# Mutating a nanobody against a DUF4440 domain-containing protein

The target was a DUF4440 domain-containing protein from Cytophagales.

Target sequence: MKNVLIGFFLLLGSYASAQTDQQEINEQVWKPFTKAIMSQDVAAFVGVHSKELIRAERNDKRVLSLEEYKKRMEKGWPAWKESIQKKEIRYVFELRFLERISNGTLAYEVGYFKNESTQLNGEKEIYYGQFQVALRKENGLWKILVDADFNENNTITAKEFLAARPLE

Starting nanobody, numbered sequentially along the chain: QVQLQESGGGSVQAGGSLRLSCVASGSISSIIEMDWYRQAPGKQRELVAGIRRTGSTIYGDFVKGRFTISRDNAKNTVYLQMDSLKPEDTAVYYCAALLRDGRTGYEYYWGHGTQVTVSS

All structures and changes in binding described here were predicted, not measured.

## 1. S56→D

In a word, the prediction for S56→D was worse. The CDR2 serine had hydrogen-bonded to target E123, and the mutant could not be placed reliably. Aspartate probably set one negative charge against another, so the serine stayed.

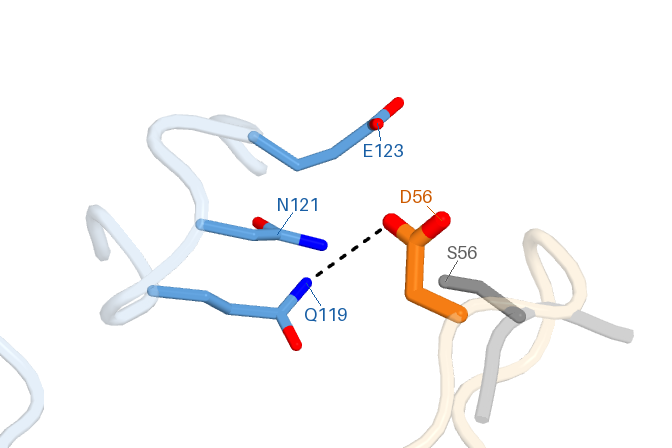
S56→D near target Q119, N121 and E123, with the old side chain gray, the new one orange and target residues blue. Here and below, any dashes link polar atoms that lie close in one sampled model; the text goes by what most predictions agree on, which may be fewer bonds.

## 2. D35→H + R100→V + Y106→N

D35→H + R100→V + Y106→N was predicted to bind far more loosely than the parent. D35 had formed a salt bridge with target K87, while in CDR3, R100 had rested on target Y127 and Y106 on target W80. With no trustworthy model of the mutant, I could not divide the blame.

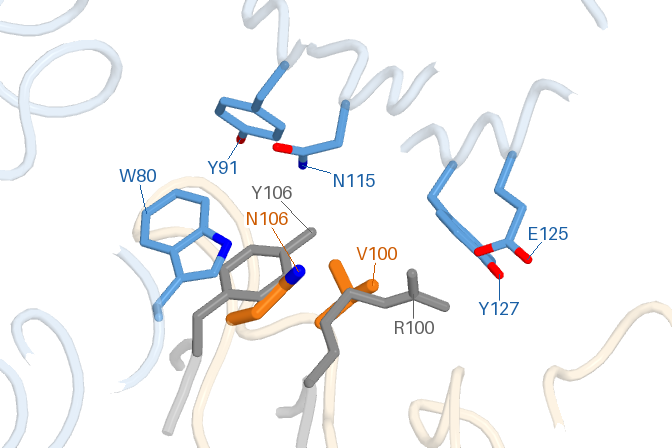
Y106→N and R100→V with target W80, Y91, E125 and Y127.

## 3. R52→H

Between R52→H and the parent, the predicted advantage went to the mutant. The CDR2 histidine still lay against target Q119 and E125, while arginine's salt bridge to E125 passed to the binder's R53. Binder S56 traded its hydrogen bond to target E123 for contact with Q119. A compact polar ring may have let the loop settle better, and this became the parent.

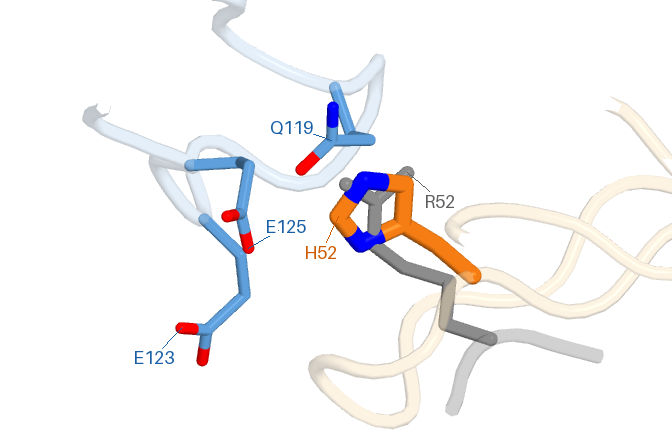
R52→H with target Q119, E123 and E125.

## 4. D101→V

I would sum up the forecast for D101→V as worse. This CDR3 aspartate sat in mixed company, salt-bridged to target R62 but close to the acidic E57 and D60. Valine touched target R72 instead, and binder T104 lost its packing against target Y69 and W77. Removing the repulsion apparently did not pay for those losses.

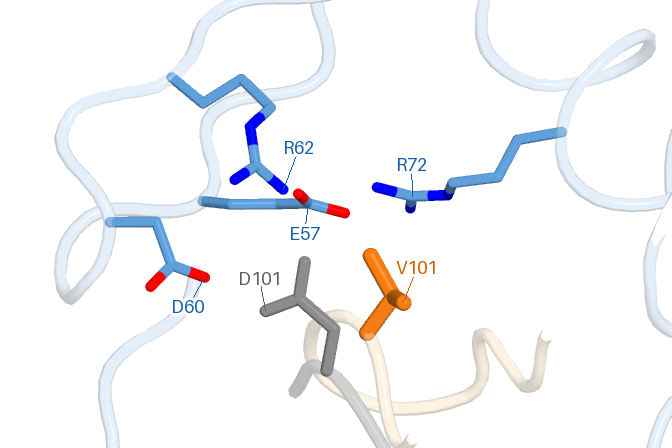
D101→V among target E57, D60, R62 and R72.

## 5. S56→Q + R100→F + D101→K

S56→Q + R100→F + D101→K came out as probably looser than the parent. Q56 lost serine's hydrogen bond to target N121. F100 spread across the target's strands from N115 to Y127 but gave up a salt bridge to E125, and K101 paired with target D60 in place of R62. The binder shifted, breaking hydrogen bonds from its R103 and T104, which may have outweighed the new contacts.

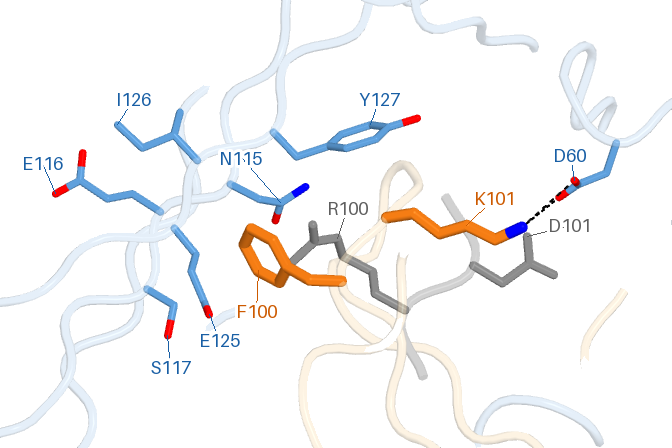
R100→F and D101→K with target D60, N115, E125 and Y127.

## 6. D101→R

D101→R had the advantage over the parent in predicted binding. Arginine only grazed target D60, with no salt bridge to replace the one to R62, while binder H52 gained a hydrogen bond to target E125. Since valine had also removed the acid, I suspect a long, flexible side chain mattered too. The mutation was carried forward.

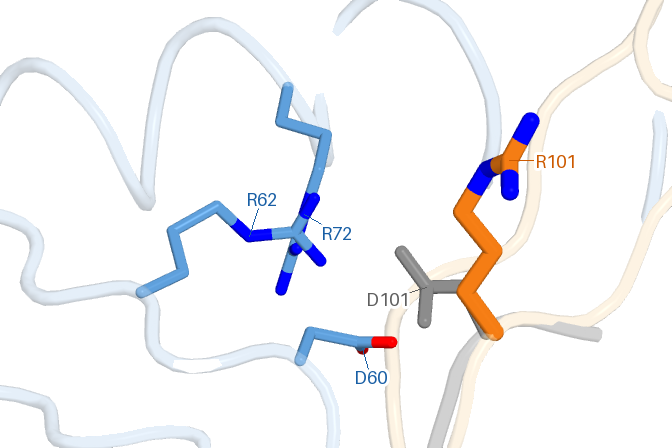
D101→R with target D60, R62 and R72.

## 7. I58→D

For I58→D, the one-word prediction was worse. Both residues at this CDR2 position leaned on target K87, but aspartate formed no salt bridge with it, and binder H52 lost its hydrogen bond to target E125. In this setting, the acid seemed a poor exchange for a hydrophobic contact.

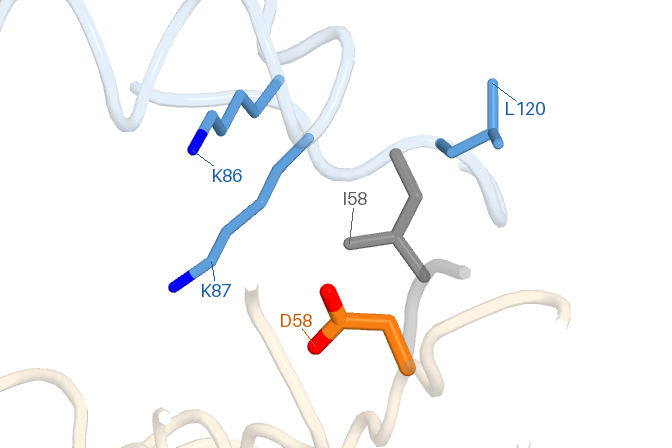
I58→D with target K86, K87 and L120.

## 8. L98→V

L98→V stood out as probably far looser than the parent. Leucine, at the base of CDR3, had reached target W80, and the shorter valine made no lasting contact. The binder moved, and CDR2 lost contacts with target Q119 and E125, suggesting that leucine helped seat the whole nanobody.

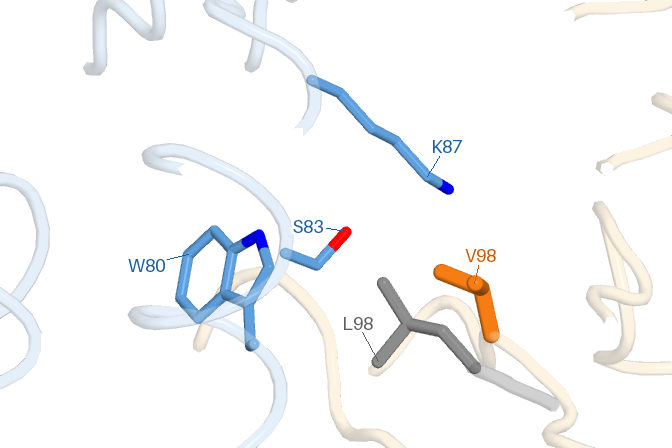
L98→V with target W80, S83 and K87.

## 9. R100→T + G102→W + T104→F

Against R100→T + G102→W + T104→F, the parent held a large predicted advantage. In its CDR3, R100 paired with target E125, G102 skimmed N115 and Y127, and T104 hydrogen-bonded to Y69 and W77. The mutant gave no dependable complex. The big aromatics may have crowded the loop, though the lost salt bridge could also have mattered.

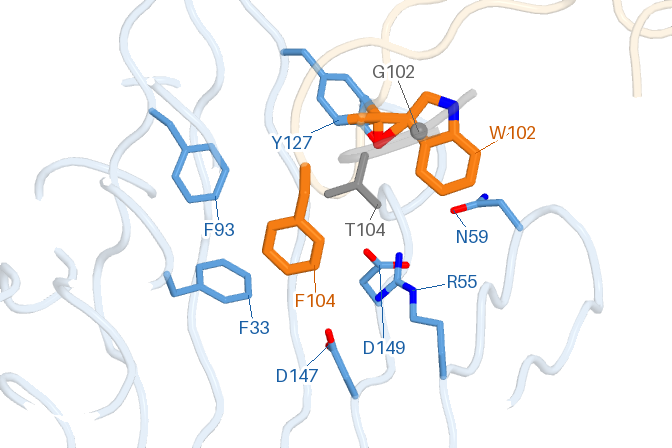
T104→F and G102→W with target F33, R55, F93 and Y127.

## 10. R53→K + L98→F + Y106→N

The verdict on R53→K + L98→F + Y106→N was much worse predicted binding. In CDR2, lysine failed to keep arginine's salt bridge to target E125, and binder H52 and S56 came away from target Q119. F98 and N106 both still touched target W80, although asparagine offered less surface than tyrosine. No single culprit could be isolated.

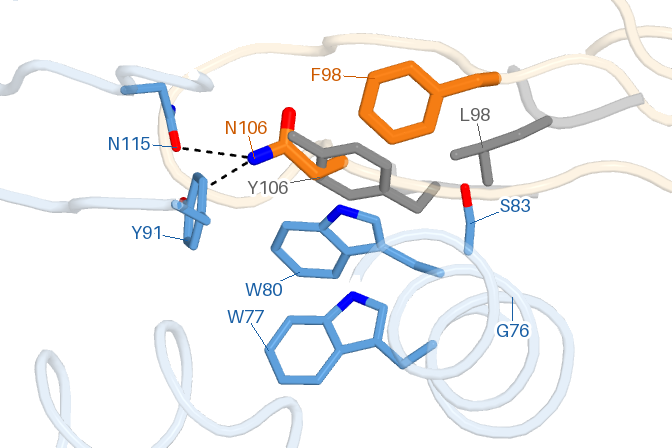
Y106→N and L98→F with target W77, W80, S83 and Y91.

## 11. R101→M

R101→M was probably indistinguishable from the parent. Methionine brushed target D60 and R62, much as arginine had brushed D60, and binder Y108 gained a hydrogen bond to target K87. This suggested that length and flexibility counted for more at 101 than positive charge. Arginine was retained.

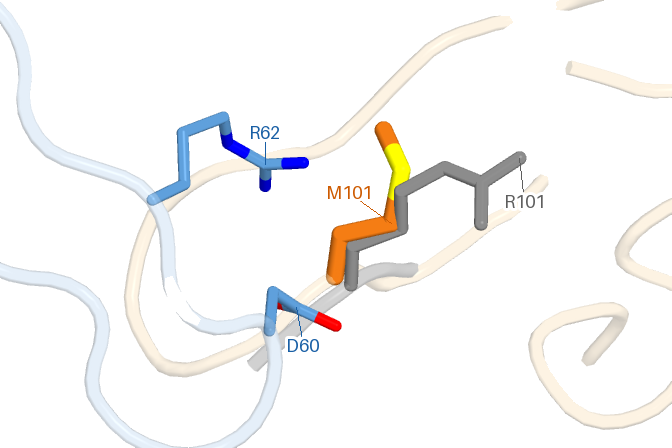
R101→M with target D60 and R62.

## 12. E33→Q + G102→V + R103→Y

With E33→Q + G102→V + R103→Y, predicted binding favored the parent. In CDR1, Q33 lost glutamate's salt bridge to target K87 and hydrogen bond to S83. V102 met target F113, and Y103 lay among target F33, F113 and F131, but arginine's salt bridges to D147 and D149 gave way to a hydrogen bond with D147. The binder shifted, and I suspect packing could not replace the lost charge pairs.

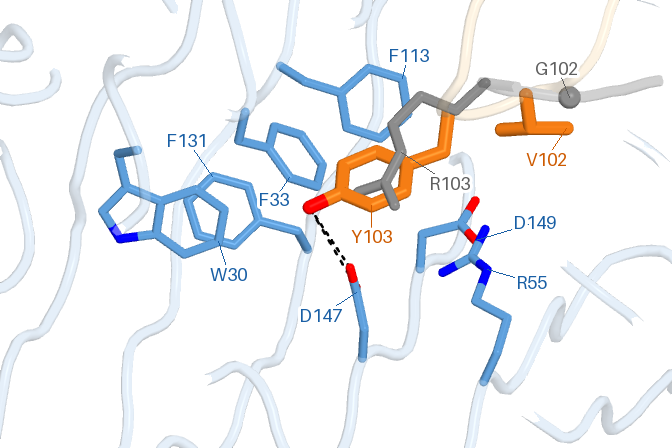
R103→Y and G102→V with target F33, F113, F131, D147 and D149.

## 13. T54→A + I58→D + T104→S

Put in a word, the prediction for T54→A + I58→D + T104→S was better. T54 had only grazed target Q119 and E123, and now neither A54 nor D58 held a steady contact. S104 shed threonine's packing against target W77 but kept the hydrogen bonds to Y69 and W77.

The binder repositioned: its R53 left target E125, its R45 backbone bonded to target K86, and its R103 reached target W30 and F131. CDR3 may have seated more deeply as CDR2 let go. I58→D alone had been unfavorable, so context evidently mattered, but no one mutation could take the credit. All three entered the parent.

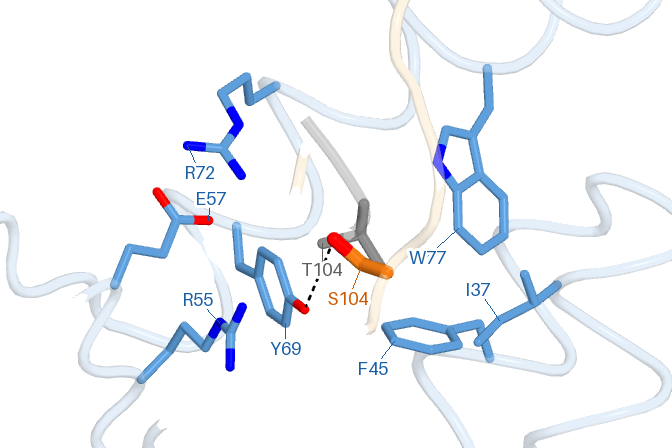
T104→S with target F45, Y69, R72 and W77.

## 14. D35→N + R103→V + S104→P

D35→N + R103→V + S104→P registered as probably much looser than the parent. N35 lost the salt bridge to target K87. V103 no longer reached target W30, F93 or F131, nor paired with D147, and P104 lacked serine's hydrogen bonds to target Y69 and W77. Each mutation removed a polar anchor, and the binder moved.

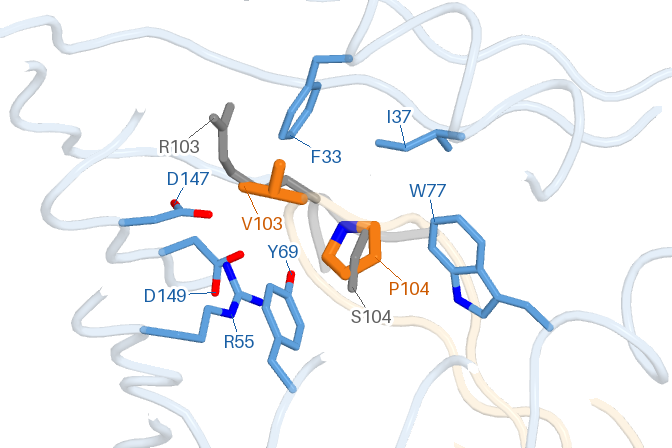
R103→V and S104→P with target F33, Y69, W77, D147 and D149.

## 15. R100→K

R100→K versus the parent was a large predicted win for the parent. Lysine kept the charge and the contact with target Y127, and touched N115, but missed the salt bridge to E125. Binder R53 took over that pairing as the complex shifted, and binder G102 lost its backbone hydrogen bond to target N115. Arginine's reach and flat guanidinium group seemed to be what this site needed.

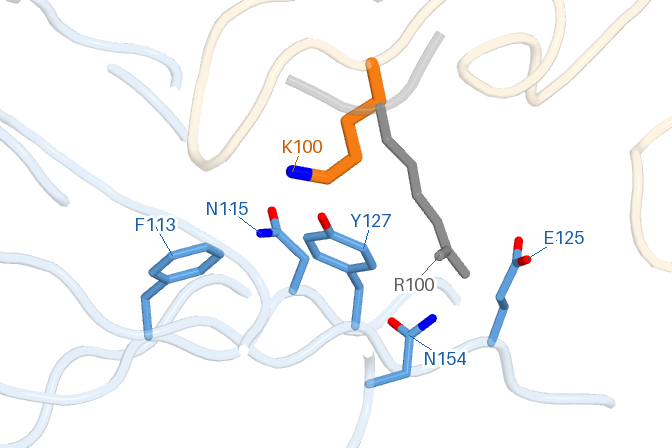
R100→K with target N115, E125 and Y127.

## 16. R101→V

My summary of the prediction for R101→V was far worse. Valine still touched target R72 and removed the like-charge pairing with R62 and R72. Yet the binder shifted, its R100 parting from target E125 and its G102 from target N115. Valine had now fared badly here twice, perhaps because a short, β-branched residue constrained the loop.

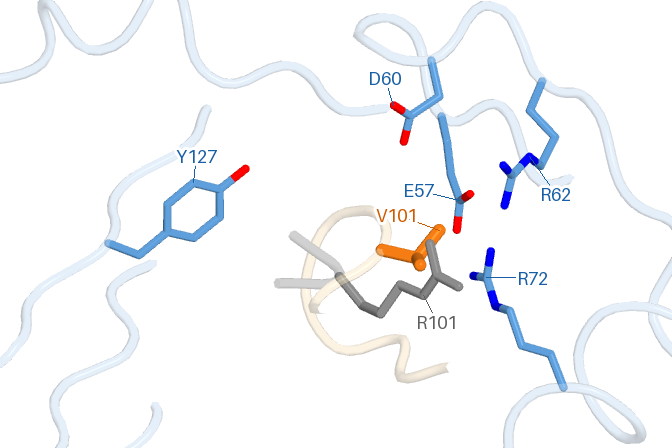
R101→V with target D60, R62 and R72.

## 17. H52→L

H52→L looked far looser than the parent in the model. Histidine had made only glancing contact with target E125, whereas leucine settled against Q119. The binder moved, and its R45 lost the backbone bond to target K86. The local contacts did not explain so large a drop.

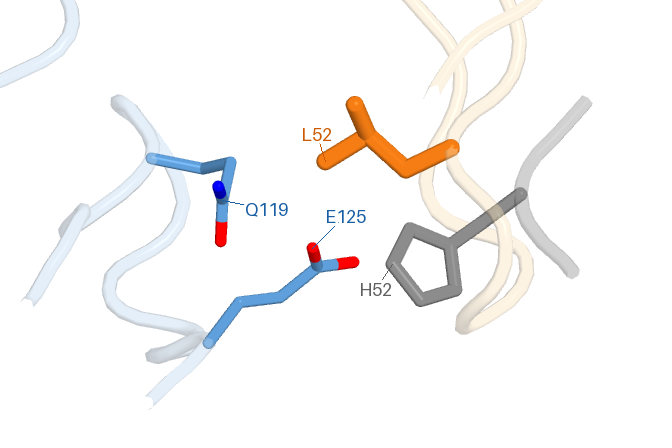
H52→L with target Q119 and E125.

## 18. I28→T

I28→T against the parent was a predicted tie. Neither side chain at this CDR1 position engaged the target steadily, so the added polarity presumably had little to affect. Isoleucine stayed.

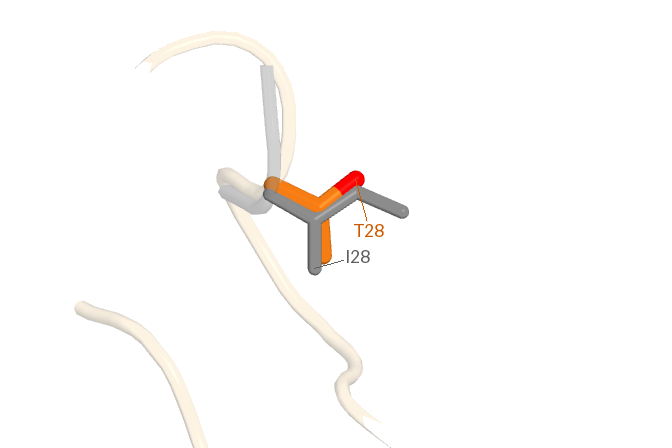
I28→T, with no target residue near enough to be drawn.

## What the target wants from a binder

The best design was mutant 13, carrying R52→H, T54→A, I58→D, D101→R and T104→S. Its interface was modelled with confidence, and its predicted binding was far better than the starting nanobody's.

Final sequence: QVQLQESGGGSVQAGGSLRLSCVASGSISSIIEMDWYRQAPGKQRELVAGIHRAGSTDYGDFVKGRFTISRDNAKNTVYLQMDSLKPEDTAVYYCAALLRRGRSGYEYYWGHGTQVTVSS

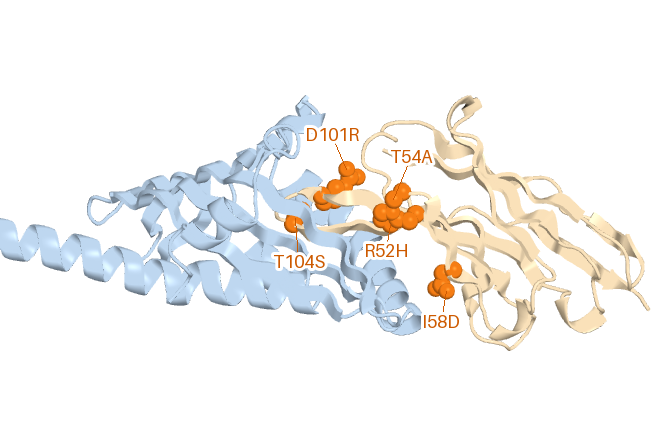
The final complex, with the target pale blue, the binder pale orange and side chains that differ from the start as orange spheres.

The predictions favored an interface carried by CDR3. Arginine at 103 suited a pocket that was both aromatic and acidic, lined by target W30, F33, F93, F113, F131, D147 and D149. Position 100 needed arginine to lie on target Y127 and pair with E125. Glycine at 102 bonded through its backbone to target N115 and Y127, and a small hydroxyl residue at 104 served target Y69. Binder Y106 and Y108 covered target W80, while E107 paired with target R72. Support for 102, 103, 104 and 106 came from contacts and combined mutants, and 107 and 108 were never varied.

Beyond those anchors, the models favored a long, flexible residue at 101, leucine over valine at 98, and histidine over arginine or leucine at 52. The acids at 33 and 35 held target K87 in the final complex, though neither was tested alone.

The predictions argued against lysine at 100, valine at 101, an acid at 56 near target E123, and combinations that added bulk at 102 and 104 or stripped polar anchors. Even a conservative mutation could be costly when it moved the whole binder.